An alanine in a loop of the target, alkylmercury lyase from Dermacoccaceae, offered its backbone to both chains of the starting antibody Fv. Every structure and binding outcome described here was computed rather than measured.

Target: MKCVLAVVPGCPHVGLAEKRFRSALEHAVAAAVDVEVIVIGDDAAAAERGFVGSPTFFIDGRDLFPAPGAVSAVACRMYRLADGRAAGVPDELELLDAVRAATTR

Starting Fv: VH: QVQLKQSGAELVRPGASVKLSCKASGYTFTRSIMNWLKKRPGQGLEWIARILLDSGSAYYNENFKDKATLTAEKSSSNVYMQLSSLTSEDSAVYFCARVTYTGRGGSDITDYVWGTGTTVTVSS VL: DIVMTQSQKFMSTSGGDRVSITCKTSQNIRNGLAWFQQKPGQSPKLLIYSASKRYTGVSDRFTGSGSGTEFIFTISYAQSEDLADYFCHQLLTLPLTFGAGTKLELK

The predicted pose of the binder on its target:
């Protein structure tokens, strides 16, 4: 299982995103799995990975929060929380649920 | 096959607490996870919780989050599980088991080593 | 929680025969399955990990196969020392879960 956190240069959310991703994995996945943090520096790299904004969470190359119709770009990303608010990083429970779904797919 | 040494049998009263120990001698804590498991006669094993031996972070089965507390003591190579508010349903054999991952094959393991087991008997 | 189902609680052998034990899972666990042997009064012993890989020192009479949701453990030539409980265990997701076990008995 390959876990990748993709961000743009200078992303203000990288620390929180990484912490939440690692925590979700430690609660859901039995194996000791590392998170690879990568920086997406141009739009060609964004298109190659299906990166639609920073931060994006990948397990086995798939976006944990699919955004059909979104444009791949070196940009910020907004996540809609369960209460309808927008945020720069998914909350802990949403990320945990996404990790669990990806693990058993 | 090496076995982890566990503390001896416990006879305890309902409502009491007990602290079980598991010694993990002869290795480093890196990339190793200590699990605790419950075995009752006629039932399958139940996973209670685990502790990451390098960080000391513990993660619990929802069914045991108000029952069990894990700690680790690196200086003595001991891992502990405290069971609180004991009832007859807590009477079981409790195992510690250390899983070590390769890190090269994702979920591939290099070892899965069990403790000797500790019998806990809760009686009135 | 991933439910691990071993439909056979007991299996009988006359010795020298092939014994197969099935483990079904309620969700896809890929190859994250291990098989253990446990004799009375003893701790479990790992036989098979990653669905099909034999642990060091384990006889080649023991094999594992399958992936996803259906797994088979086989003893190709059952012997008296193989009389034990055998259980599957999934190592993909938390909480960790176990099959209820299959007791191999002498006929």
């Amino acid at each position: 299982m390959k876990c990748v956190l993709a961000v743009v240069p200078g992303c203000p959310h990288v620390g929180l995103a990484e912490k939440r991703f690692r925590s979700a994995l430690e609660h859901a996945v039995a194996a000791a799995v590392d998170v690879e943090v990568i920086v997406i520096g141009d739009d060609a790299a964004a298109a190659e990975r299906g990166f639609v904004g920073s931060p994006t969470f990948f397990i086995d190359g798939r976006d944990l929060f699919p955004a059909p119709g979104a444009v791949s770009a070196v940009a910020c990303r907004m996540y809609r929380l369960a209460d309808g608010r927008a945020a720069g990083v998914p909350d802990e429970l949403e990320l945990l649920d996404a990790v669990r779904a990806a693990t058993t797919r | 096959q090496v076995q982890l040494k566990q503390s001896g049998a416990e006879l305890v009263r309902p409502g009491a607490s007990v602290k079980l120990s598991c010694k993990a001698s002869g290795y480093t804590f890196t990339r190793s996870i200590m699990n605790w498991l419950k075995k009752r006669p006629g039932q399958g094993l139940e996973w209670i919780a685990r502790i990451l031996l390098d960080s000391g972070s513990a993660y619990y089965n929802e069914n045991f989050k108000d029952k069990a507390t894990l700690t680790a003591e690196k200086s003595s190579s001991n891992v502990y599980m405290q069971l609180s508010s004991l009832t007859s349903e807590d009477s079981a054999v409790y195992f510690c088991a250390r899983v070590t991952y390769t890190g090269r094959g994702g979920s591939d393991i290099t070892d899965y080593v069990w403790g000797t087991g500790t019998t806990v008997t809760v009686s009135s | 929680d991933i439910v691990m189902t071993q439909s056979q609680k007991f299996m009988s052998t006359s010795g020298g025969d092939r014994v197969s034990i099935t483990c079904k899972t309620s969700q896809n666990i890929r190859n994250g399955l291990a098989w253990f042997q446990q004799k009375p009064g003893q701790s479990p012993k790992l036989l098979i990990y990653s669905a099909s890989k034999r642990y060091t020192g384990v006889s080649d009479r023991f094999t594992g196969s399958g992936s996803g949701t259906e797994f088979i453990f086989t003893i190709s030539y059952a012997q008296s020392e193989d009389l034990a409980d055998y259980f599957c265990h999934q190592l993909l997701t938390l909480p960790l879960t176990f099959g209820a076990g299959t007791k191999l008995e002498l006929k």

Binder residues carry H: (heavy) or L: (light), and target residues have no prefix; numbering is sequential along each chain. That alanine, Ala30, hydrogen-bonded to H:Arg50, H:Tyr101 and the backbone of L:Leu92. Each variant was made from and compared with the best design so far, the baseline.

## Variant 1

The binder received H:Met34→Ile and L:Leu92→Thr, and the predicted outcome was a large decline in binding. Neither residue at H:34 made steady target contact. In CDR-L3, threonine kept the backbone bond to Ala30 but lost leucine's packing against Thr103. The pose shifted, and L:Arg30 lost its bonds to Asp60 and Ala102. Neither mutation could be blamed alone.

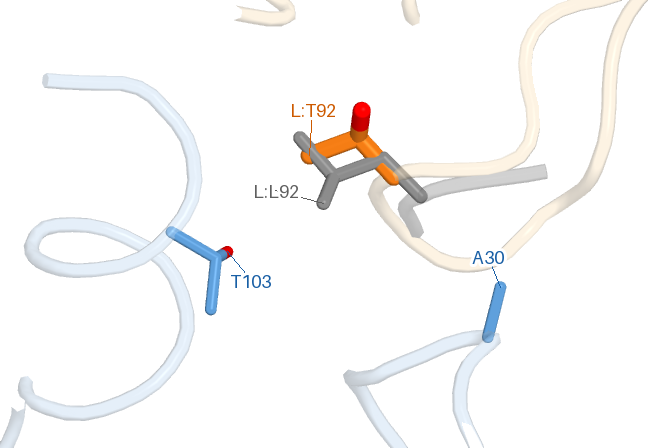
L:Leu92→Thr beside Ala30 and Thr103, with the old side chain gray, the new one orange and target residues blue. Dashes in these pictures mark polar contacts in a single prediction; the text follows the consensus of the predictions, so the two can differ.

## Variant 2

With L:Arg30→Gln, predicted affinity decreased relative to the baseline. This CDR-L1 arginine had formed a salt bridge with Asp60 and hydrogen bonds to the Ala102 and Thr103 backbones. Glutamine only grazed Thr103 and Arg105, probably lacking the charge and reach to replace it.

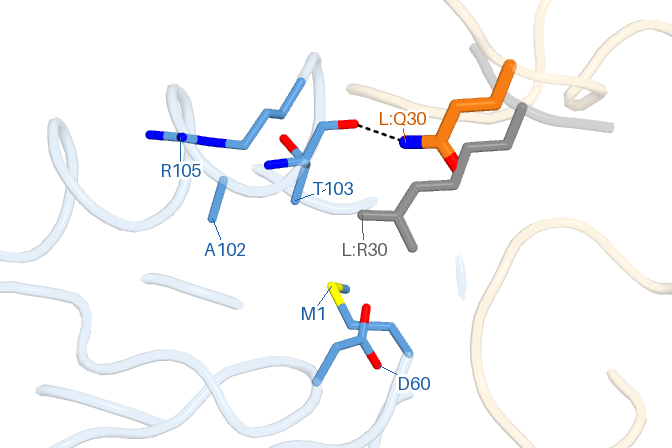
L:Arg30→Gln near Asp60, Ala102, Thr103 and Arg105.

## Variant 3

Carrying L:Leu92→Tyr and L:Leu96→Phe, the modelled complex appeared far less stable than the baseline. In CDR-L3, L:Leu92 had contacted Ala30 and Thr103, while L:Leu96 had only brushed Ala30. The variant could not be placed reliably, perhaps because one or both rings crowded the interface.

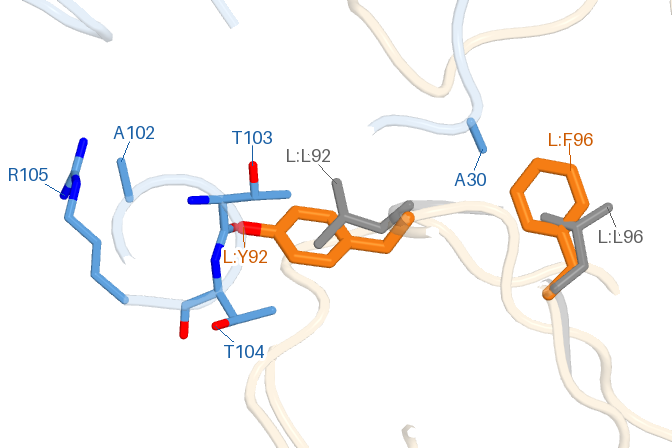
L:Leu92→Tyr and L:Leu96→Phe, overlaid on the baseline pose near Ala30 and Thr103.

## Variant 4

Following H:Ser107→Met, the binder was predicted to bind more strongly and became the baseline. The CDR-H3 serine had scarcely reached Ala31, whereas methionine packed against both Ala31 and Met1. The longer, nonpolar side chain probably covered hydrophobic surface that serine had left exposed.

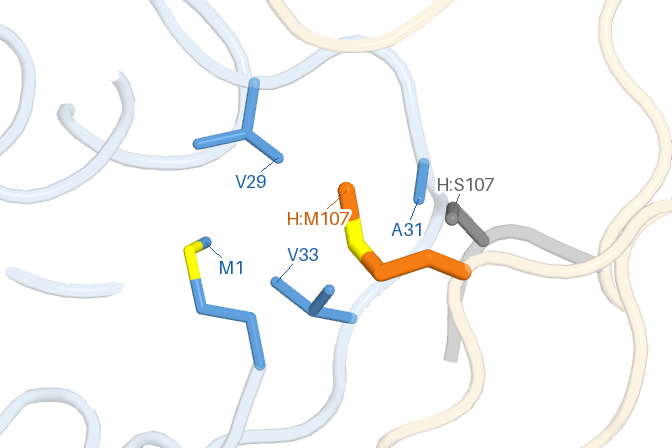
H:Ser107→Met near Met1, Val29, Ala31 and Val33.

## Variant 5

The mutation H:Tyr101→Met brought a steep decline in predicted binding. This CDR-H3 tyrosine had hydrogen-bonded to the Ala30 backbone and rested against Ala31. No dependable pose emerged with methionine, suggesting that hydrophobic bulk alone could not replace a rigid ring bearing a hydroxyl.

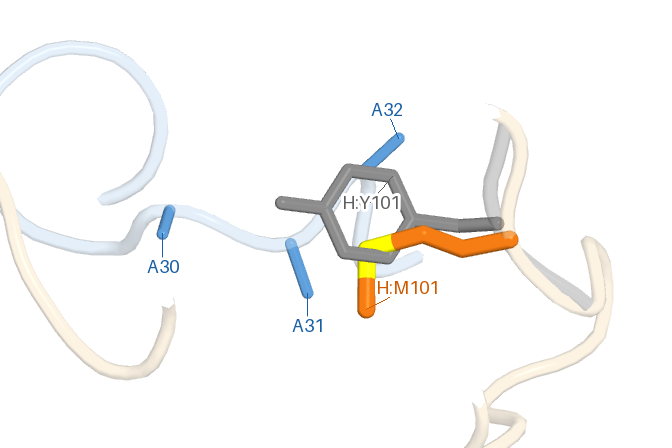
H:Tyr101→Met, overlaid on the baseline pose near Ala30, Ala31 and Ala32.

## Variant 6

With H:Tyr59→Phe and L:Asn28→Asp, computed affinity fell far below the baseline. In CDR-H2, phenylalanine still lay against Glu26 and His27 but lost the hydrogen bond to Glu26. In CDR-L1, aspartate lost asparagine's bond to the Arg105 backbone and only skimmed Thr104. L:Thr93 also traded its bond to Ala28 for packing against Thr103. Both mutations removed a hydrogen-bond donor, and either could have contributed.

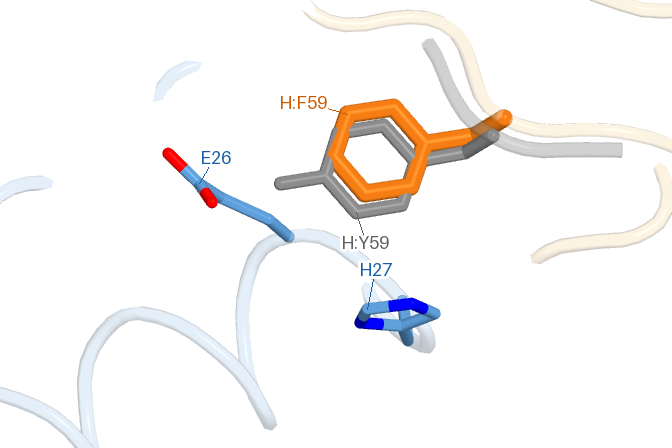
H:Tyr59→Phe beside Glu26 and His27.

## Variant 7

Carrying H:Tyr101→Glu, the predicted complex appeared much less stable. Tyrosine's contacts with Ala30 and Ala31 disappeared, and the binder adopted a different pose in which glutamate just reached Arg100. A carboxylate cannot donate a hydrogen bond and probably suited the alanine-rich loop poorly.

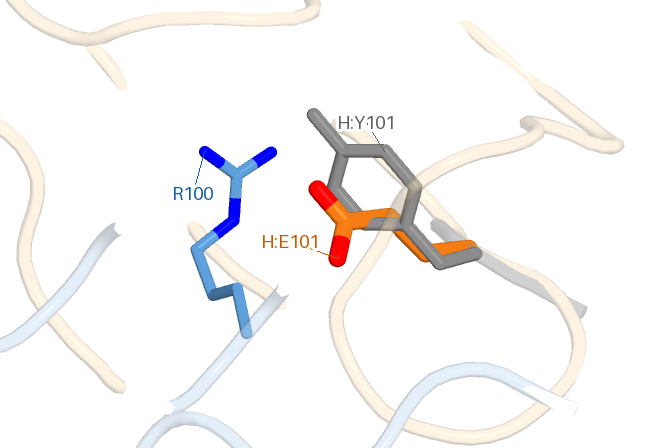
H:Tyr101→Glu near Arg100, with the baseline binder overlaid on the new pose.

## Variant 8

Following L:Leu92→Phe, the binder was expected to bind far more weakly. Leucine had packed against Thr103 and Thr104 while its backbone bonded to Ala30; phenylalanine yielded no trustworthy pose. Together with the threonine and tyrosine variants, this isolated mutation suggested a space fitted to leucine's shape.

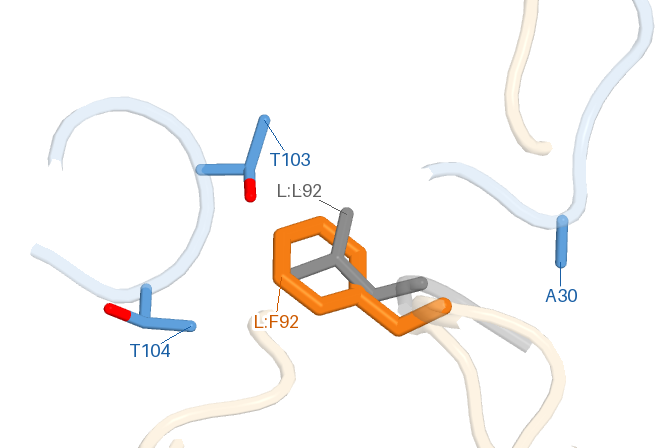
L:Leu92→Phe near Ala30, Thr103 and Thr104.

## Variant 9

The mutation L:Thr93→Leu improved predicted binding and was carried forward. This CDR-L3 threonine had hydrogen-bonded to the Ala28 backbone; leucine instead packed against Arg100, Thr103 and Thr104. New hydrogen bonds joined L:Asn28 to the Thr104 backbone and the L:Leu94 backbone to Arg100, while L:Gln27 lost its bond to Thr104. Covering the nonpolar parts of these helix side chains plausibly helped outweigh the losses.

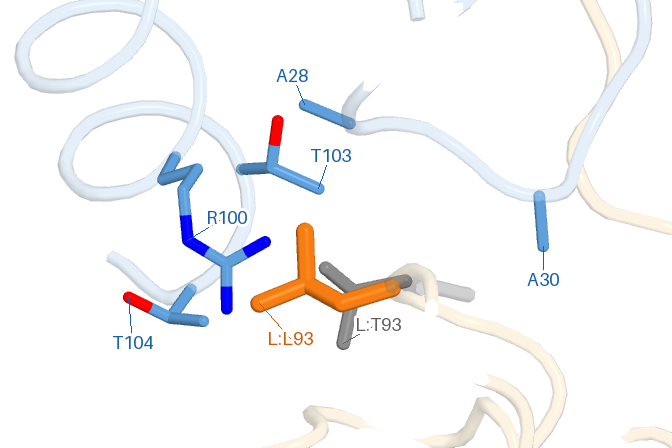
L:Thr93→Leu near Ala28, Arg100, Thr103 and Thr104.

## Variant 10

With H:Met107→Ile and L:Ile29→Val, predicted affinity increased, and both mutations entered the baseline. H:Ile107 kept the packing against Ala31 but gave up Met1, while L:29 made no steady target contact before or after. Its neighbours L:Gln27 and L:Asn28 gained packing against Thr104, and the L:Asn28 hydrogen bond moved from Thr104 to Arg105. CDR-L1 may have settled more favourably, but neither mutation was tested alone.

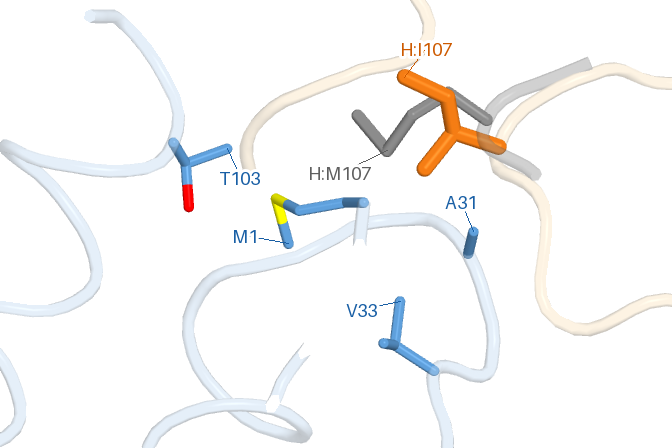
H:Met107→Ile near Met1, Ala31 and Val33.

## Variant 11

Carrying L:Val29→Ile and L:Leu93→Ile, the modelled complex appeared less stable. L:Ile93 retained leucine's partners, Arg100, Thr103 and Thr104, and L:29 still lacked steady target contact. L:Gln27 lost its packing against Thr104, while H:Arg31 gained a bond to the Ala32 backbone. These mixed changes did not clearly explain the decline.

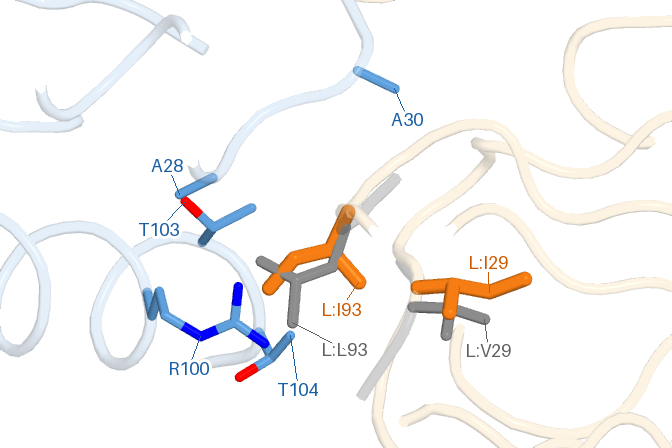
L:Leu93→Ile and L:Val29→Ile, shown with Arg100, Thr103 and Thr104.

## Variant 12

Following H:Arg50→Gly and L:Leu94→Met, the binder was predicted to bind much more weakly. The CDR-H2 arginine had bonded to the backbones of Glu26, Val29 and Ala30. The CDR-L3 leucine had covered Ala28 through Ala30, with its backbone bonded to Ala28 and Arg100. The variant's placement was uncertain. Removing arginine's donor groups was a plausible cause, although methionine may also have contributed.

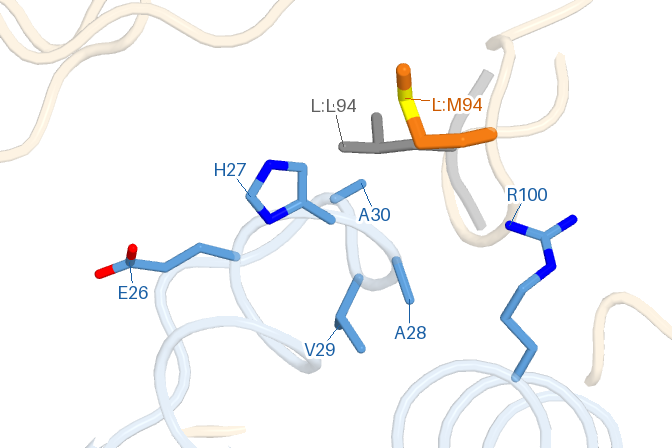
L:Leu94→Met, overlaid on the baseline pose near Ala28, Val29, Ala30 and Arg100.

## Variant 13

The binder received H:Tyr101→Thr, and predicted binding declined. Tyrosine's bond to Ala30 and packing against Ala30 and Ala31 dwindled to marginal contact with Ala31. Threonine retained a hydroxyl but was probably too short to deliver it to the loop.

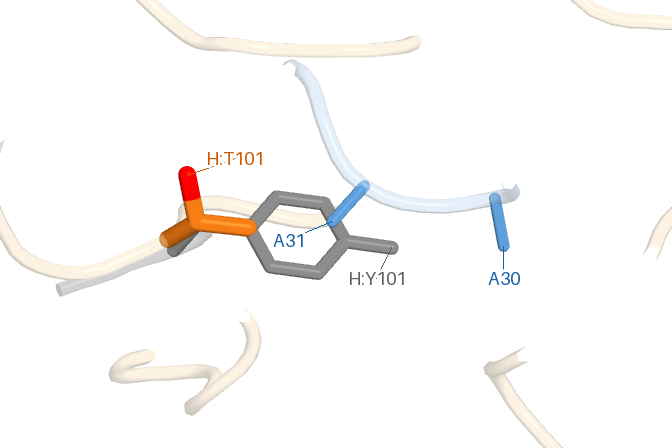
H:Tyr101→Thr beside Ala30 and Ala31.

## Variant 14

With H:Tyr59→Met, computed affinity roughly matched the baseline, which was retained. Methionine preserved the packing against Glu26 and His27 but not the hydrogen bond to Glu26. H:Ser57 gained a bond to that glutamate, possibly compensating, although H:Arg50 lost its contacts with Val29 and Ala30. The tyrosine hydroxyl thus seemed dispensable here.

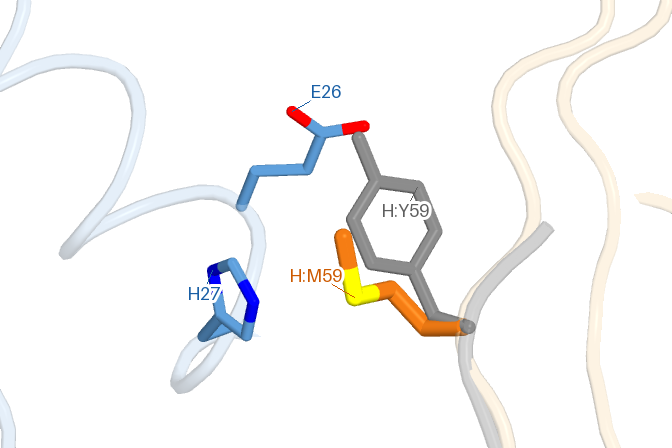
H:Tyr59→Met beside Glu26 and His27.

## Variant 15

Carrying L:Arg30→Ser, the predicted complex appeared far less stable. Arginine had engaged Met1, Asp60, Ala102 and Thr103, whereas serine made no lasting target contact. L:Gln27 also lost packing against Thr104, and L:Asn28 left Arg105 for Thr104. As with glutamine, the result pointed to a need for length and positive charge.

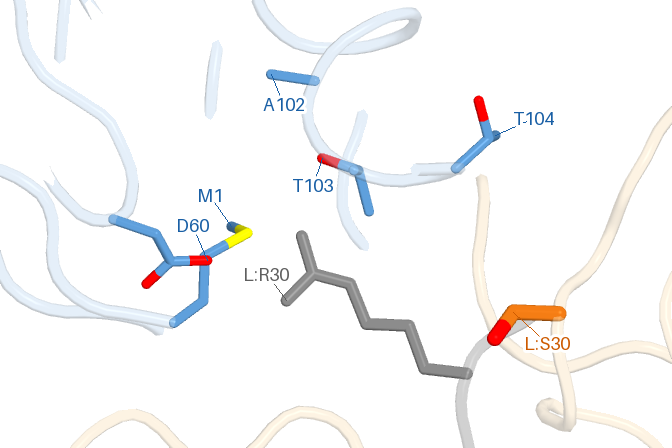
L:Arg30→Ser near Met1, Asp60, Ala102 and Thr103.

## Variant 16

Following H:Tyr101→His, the binder was expected to bind much more weakly. The pose shifted, and histidine lay against the target's Leu93 instead of Ala30 and Ala31. H:Arg50, H:Ile107 and L:Gln27 also lost packing. The smaller ring apparently could not reproduce tyrosine's reach and bonding geometry.

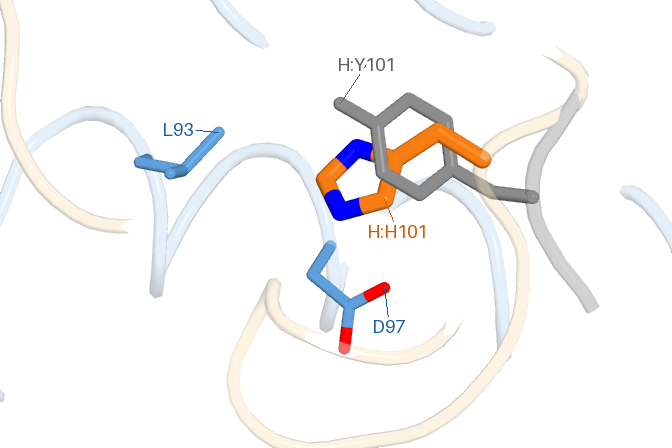
H:Tyr101→His near the target's Leu93 and Asp97, with the baseline binder overlaid on the new pose.

## Final design

Variant 10 was the best overall, combining H:Ser107→Ile, L:Ile29→Val and L:Thr93→Leu. It was predicted to bind far better than the starting Fv, and its interface was modelled with confidence.

Final Fv: VH: QVQLKQSGAELVRPGASVKLSCKASGYTFTRSIMNWLKKRPGQGLEWIARILLDSGSAYYNENFKDKATLTAEKSSSNVYMQLSSLTSEDSAVYFCARVTYTGRGGIDITDYVWGTGTTVTVSS VL: DIVMTQSQKFMSTSGGDRVSITCKTSQNVRNGLAWFQQKPGQSPKLLIYSASKRYTGVSDRFTGSGSGTEFIFTISYAQSEDLADYFCHQLLLLPLTFGAGTKLELK

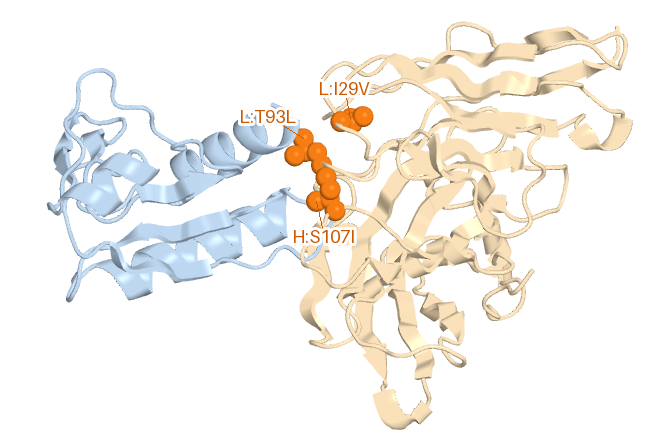
The final complex, with the target pale blue, the binder pale orange and side chains differing from the start as orange spheres.

## Preferences of the target

The predictions favoured long hydrogen-bond donors directed at the target's backbone: tyrosine at H:101 for Ala30, and arginine at L:30 for Ala102 and Thr103, where it also paired with Asp60. H:Arg50 and L:Leu94 gripped the stretch from Glu26 to Ala30, though they were tested only together.

Around these anchors, aliphatic packing was favoured: leucines at L:92 and L:93 against the C-terminal helix, and methionine or isoleucine at H:107 against Ala31, the latter alongside L:Val29. H:59 accepted either tyrosine or methionine. The predictions argued against replacing H:Tyr101, putting shorter, neutral residues at L:30, or introducing an aromatic ring at L:92.